Antibody substitutions at the surface of a bacterial PilZ domain protein

The target is a bacterial protein containing a PilZ domain, and the sequence used here may be just one domain of it. The binder is an antibody Fv.

Target sequence: MLKKMWKHLERRRYKRRPVNLSAEIEVEVKKGDVSKKHLLPVRVINLSLQGCCFITNTVLINGKHLFLENIGSKEIEIQIHLPNNLIQIPAKVIWFDYMEEHKGFKVGLSFESMKDINLNFLKQYLSLKR

Starting Fv: VH: EVQLQQSGPELVKPGASVKMSCKASGYTFTTYSMHWNKQSHGKSLEWIGYIFPNSGSAGYNHKFKGKATLTVDKSSSTAYMDVRTLTSEDSAVYYCGRATVDGILYWGQGTTLTVSS VL: DVLMTQTPLSLPVSLGDQASISCRSSQTLQDIFGESYLEWYLQKPGQSPKLLIYKGSNLASGVPDRFSGSGSGTDFTLKISRVEAEDLGVYYCFQKFQTPFTFGGGTKLEIK

The site is built mostly from β-strands and their adjoining loops. In the starting model, VH faces target E24, E26, Q79 and H81, VL faces P41, R43 and I55, and the two chains meet over L39. Binder residues carry a VH or VL label throughout, and numbering is sequential along each chain rather than following an antibody scheme.

All structures and binding changes described here are computational predictions, not experimental observations. Each variant is compared with the parent sequence, meaning the best design up to that point.

1. With VL I32L + VL K96H + VL F97W, predicted affinity falls sharply. In the parent, VL I32 rests against target I55 and N57, VL F97 lies on P41, and VL K96 only grazes E24 and P41. The variant cannot be placed reliably on the target. Reshaping neighbouring hydrophobic contacts may spoil the fit, but no single substitution can be blamed.

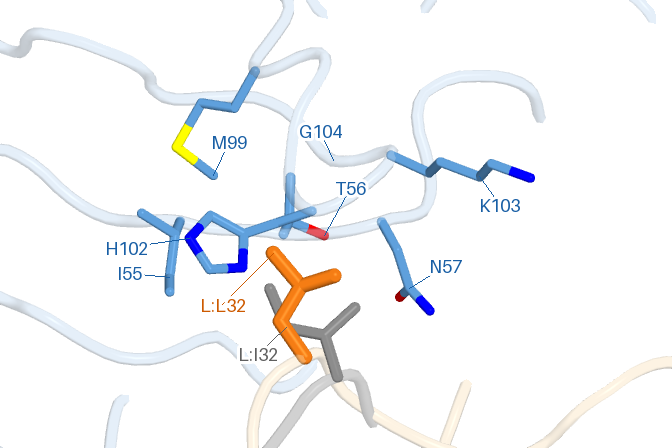
VL I32L near target I55, T56, N57 and H102, with the old side chain in gray, the new one in orange and target residues in blue. Dashes in these pictures mark polar contacts in a single prediction; the text goes by what most predictions agree on, which may be fewer bonds.

2. VH V101N + VL F101L gives a large predicted loss. VH V101, in CDR-H3, sits against target E24 and H81 and hydrogen-bonds to H81 through its backbone, while VL F101 covers L39. Asparagine puts a polar group in place of a greasy one, and leucine offers less surface than phenylalanine. Either could matter, and the model yields no dependable pose to distinguish them.

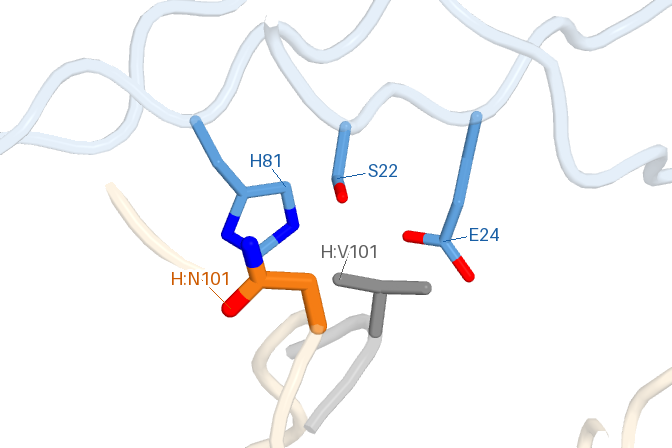
VH V101N beside target S22, E24 and H81, with the variant laid onto the parent's pose.

3. VH P53L is predicted to diminish binding severely. This CDR-H2 proline has no steady contact with the target, and the variant's placement is uncertain, so contacts do not explain the result. Proline restricts the backbone, and it may hold the loop so that VH F52 and VH N54 meet the target.

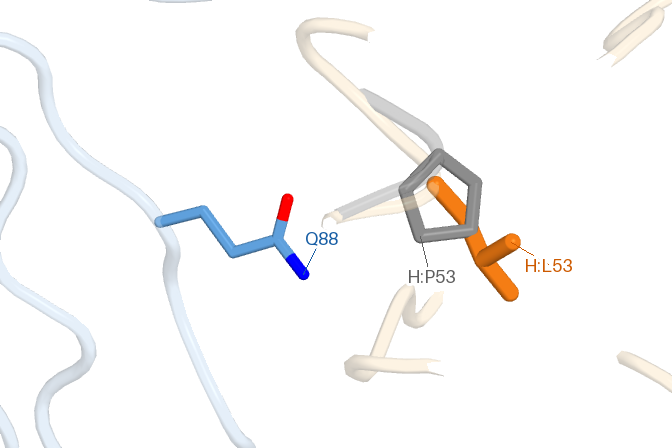
VH P53L near target Q88, with the variant superimposed on the parent's pose.

4. VH T31I + VH Y32F + VH Y50F scores far below the parent in predicted binding, with no trustworthy docking. The CDR-H1 residues VH T31 and VH Y32 only brush the surface around target L86. VH Y50, however, lies against E26 and L39 and hydrogen-bonds to E26. Removing its hydroxyl is a plausible cause, although all three substitutions remove one.

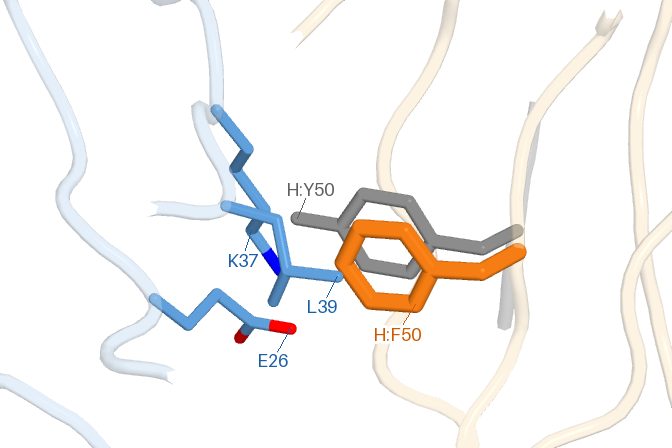
VH Y50F with target E26, K37 and L39.

5. VL F101Y leaves predicted affinity essentially unchanged. The phenylalanine in CDR-L3 leans on target L39, whereas the tyrosine hardly reaches it. Elsewhere, VH V101 gains contact with S22 and VH T100 loses H81. The added hydroxyl seems tolerated but of no net use, and the parent is kept.

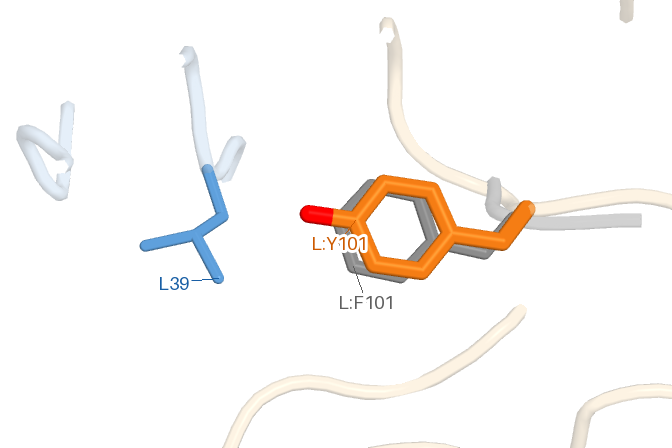
VL F101Y next to target L39.

6. For VH T100A + VL F33L, the predicted loss is large. In the parent, VH T100 touches target H81, and the CDR-L1 ring of VL F33 spans R43 and I55. Both side chains shrink, possibly loosening the two sides of the interface at once. No convincing complex emerges to check that idea.

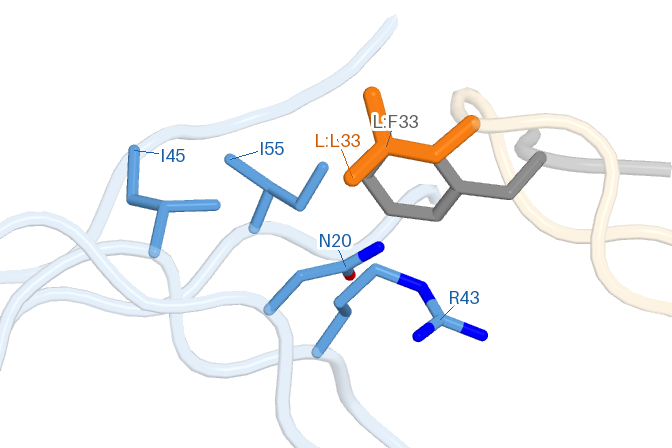
VL F33L among target N20, R43, I45 and I55.

7. Predicted affinity falls with VH Y32H + VL I32T + VL F101Y, and the binding geometry is unresolved. VL F101Y is neutral alone, which directs suspicion toward the other two. Threonine makes VL 32 smaller and more polar against target I55, while histidine alters a marginal contact with L86.

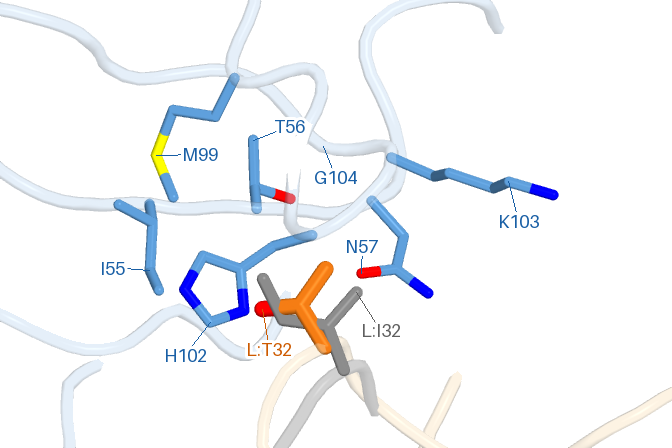
VL I32T facing target I55, T56, N57 and H102.

8. VL F33W brings a predicted gain. Tryptophan keeps the contacts with target R43 and I55, extends to I45 and hydrogen-bonds to the I55 backbone. The indole suits such a spot, offering both a broad nonpolar face and an NH donor. VL F97 also picks up T58, while VL D31 loses its salt bridge to R43. This variant becomes the parent sequence.

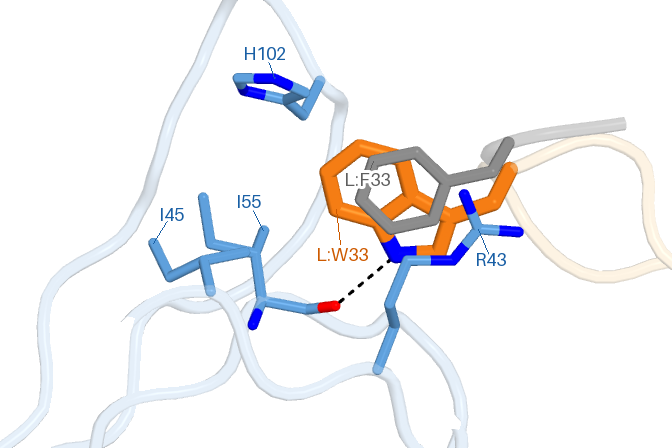
VL F33W with target R43, I45, I55 and H102.

9. VH T28F + VH S55G + VL W33A is predicted to diminish binding greatly, and the Fv finds no well-defined position. Alanine removes the ring that covers target R43, I45 and I55, which is the most obvious suspect. But glycine also removes the VH S55 hydroxyl that bonds to E77, and phenylalanine adds bulk where VH T28 skims I117.

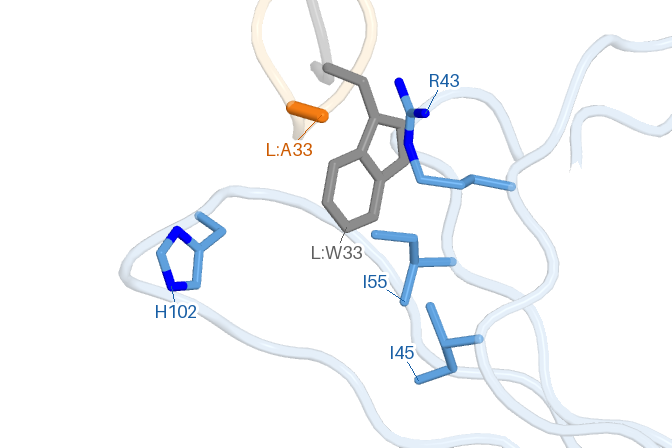
VL W33A opposite target R43, I45, I55 and H102.

10. VL I32L alone scores below the parent in predicted affinity. Leucine keeps isoleucine's contacts with target I55, T56 and N57 and adds H102. The VL D31 salt bridge to R43 returns, as does the contact of VL F97 with P41, while the VH A58 backbone loses its hydrogen bond to K37. These changes do not readily explain the drop, and more contacts need not mean a better design.

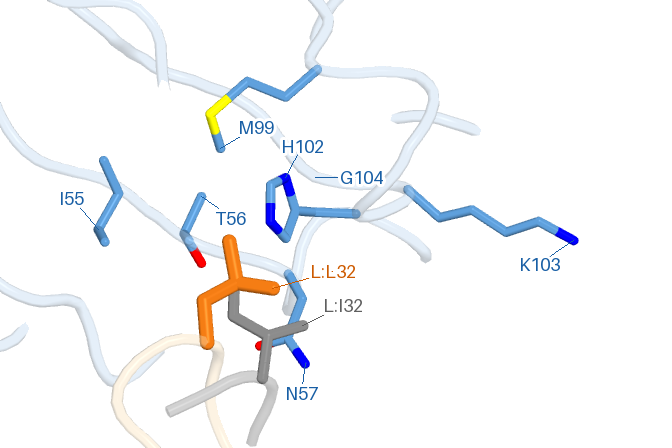
VL I32L beside target I55, T56, N57 and H102.

11. With VH S33Q + VH V101L + VL I32L, predicted affinity rises. VH S33 barely reaches target Q79, but the longer glutamine hydrogen-bonds to both E24 and Q79. At VH 101, leucine settles onto S22, A23, E24 and H81, which valine only skims in this parent. VL L32 touches T56, N57 and H102 but leaves I55. VH T31 now engages Q79 and L86, while the VH hydrogen bonds to E77 and K37 from positions 55 and 58 disappear. Since VL I32L is unfavorable alone, the VH pair probably supplies the gain, though their shares are unknown. All three are carried forward.

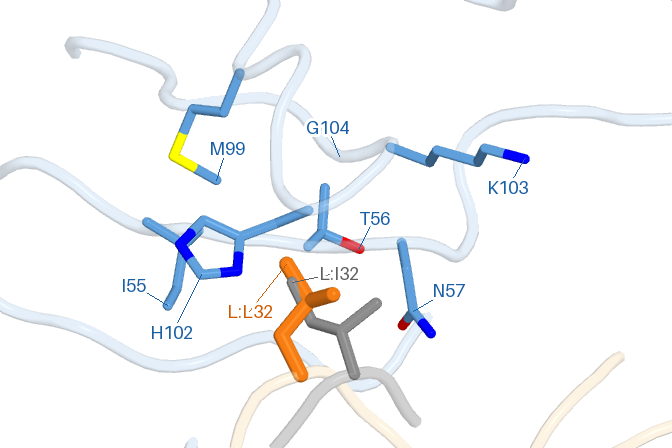
VL I32L in this variant, with target I55, T56, N57 and H102.

12. A large predicted loss follows VH Y32N + VH F52L. In the parent, VH Y32 has come to rest on target L86, and asparagine scarcely touches it. VH F52 covers E26, L39 and Q88, whereas leucine retains only E26. VH T31 also lets go of Q79 and L86, and VL K55 ends up near the like-charged R43. Losing both rings appears to loosen the VH side of the interface.

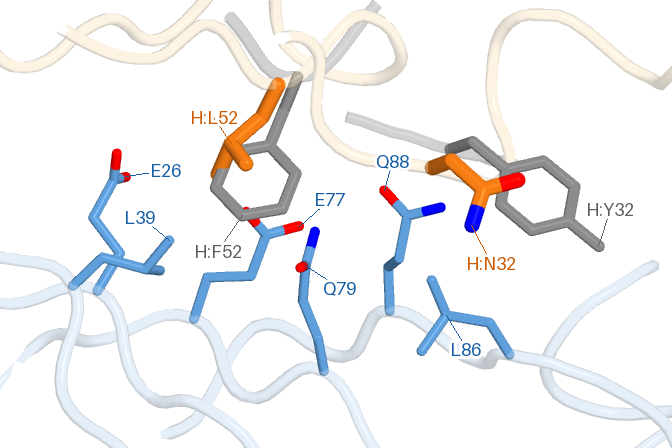
VH F52L and VH Y32N with target E26, L39, Q79, L86 and Q88.

13. VH D102Y + VL W33L is predicted to boost binding. The CDR-H3 aspartate has no lasting target contact, whereas tyrosine lies against H81, and VH T100 joins it there. An aromatic ring is a natural partner for histidine, and removing a negative charge near E24 may also help. In this parent VL W33 contacts only R43 and I55, and leucine preserves both, while VL D31 settles against R43. The tyrosine is the likelier contributor, but it is not tested alone. Both substitutions enter the parent sequence.

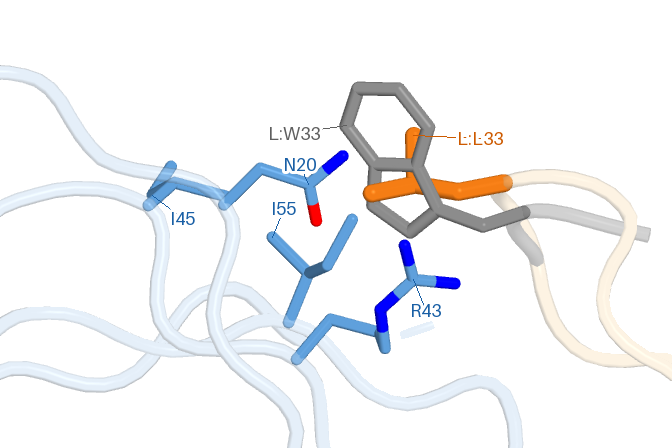
VL W33L near target N20, R43, I45 and I55.

14. VH F52L + VH T100S + VH L101V scores level with the parent in predicted binding. VH L52 again keeps only target E26, and serine at VH 100 makes only glancing contact with H81. VH V101 gives up S22 and A23 but forms a backbone hydrogen bond to E24, while VH T31 loses its bond to Q79. The thinner packing does not explain the tie. Still, VH F52L is tolerated here, which suggests that VH Y32N contributes to the loss in variant 12. The parent stays.

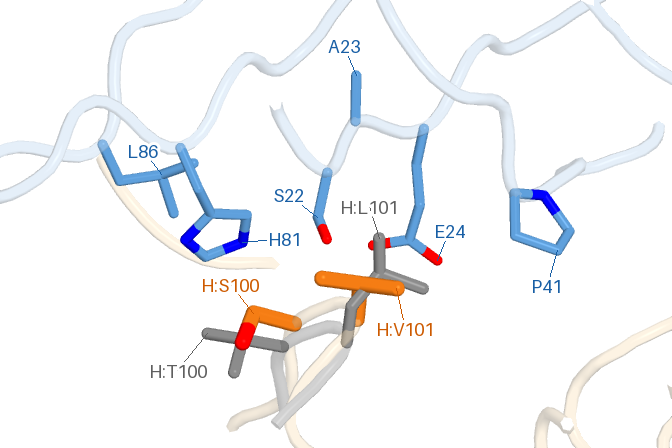
VH L101V and VH T100S with target S22, A23, E24, H81 and L86.

15. Predicted affinity falls steeply with VH Y50W. Tryptophan still lies against target E26 and L39, but the hydrogen bond to E26 is gone. The surroundings rearrange as well: VH T31 and VH Y32 leave L86, VH Q33 and VH F52 move onto it, and VH T31 loses its bond to Q79. Taken with variant 4, this suggests that the position needs tyrosine's precisely placed hydroxyl, though the extra bulk may also hurt.

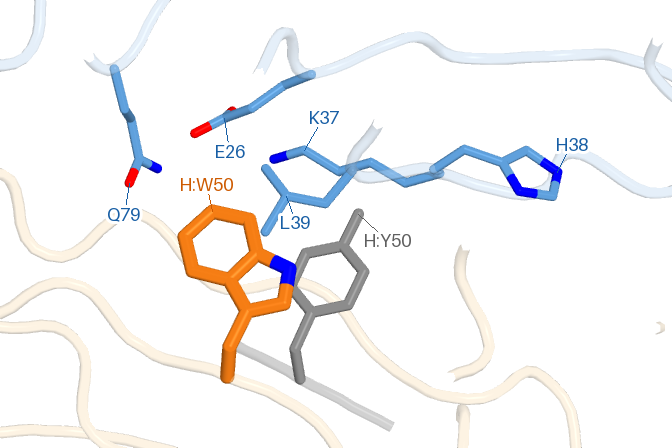
VH Y50W alongside target E26, K37, H38, L39 and Q79.

The best design overall is variant 13, which differs from the start by VH S33Q + VH V101L + VH D102Y + VL I32L + VL F33L. Its predicted binding is far better than that of the starting Fv, and its interface is modelled with confidence.

Final Fv: VH: EVQLQQSGPELVKPGASVKMSCKASGYTFTTYQMHWNKQSHGKSLEWIGYIFPNSGSAGYNHKFKGKATLTVDKSSSTAYMDVRTLTSEDSAVYYCGRATLYGILYWGQGTTLTVSS VL: DVLMTQTPLSLPVSLGDQASISCRSSQTLQDLLGESYLEWYLQKPGQSPKLLIYKGSNLASGVPDRFSGSGSGTDFTLKISRVEAEDLGVYYCFQKFQTPFTFGGGTKLEIK

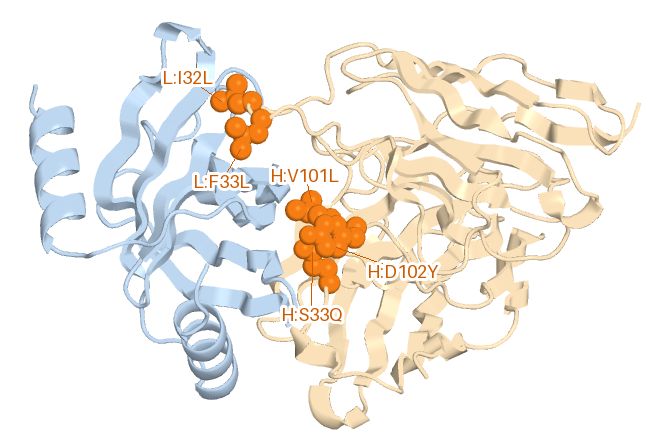
The final complex, with the target in pale blue, the binder in pale orange and side chains that differ from the start as orange spheres.

The predictions favor a binder that gives the target's exposed glutamates hydrogen-bond partners and covers the surface around them. On VH, that means tyrosine at 50 for E26, supported by serine at 57, and glutamine at 33 reaching E24 and Q79. Target H81 is well served by an aliphatic residue at VH 101 and tyrosine at VH 102, and L86 by tyrosine at VH 32. On VL, the models favor a substantial hydrophobic residue at 33 against R43 and I55, with tryptophan or leucine succeeding in different backgrounds. Aspartate at VL 31 pairs with R43, and aromatic rings at VL 37, 97 and 101 cover P41 and L39.

The clearest changes to avoid are VH Y50W and VH P53L, and VL I32L is unfavorable without accompanying substitutions. Small or polar replacements at VH 32, VH 101, VL 32 and VL 33 also fare poorly in the predictions, although each is seen only in combination with other changes.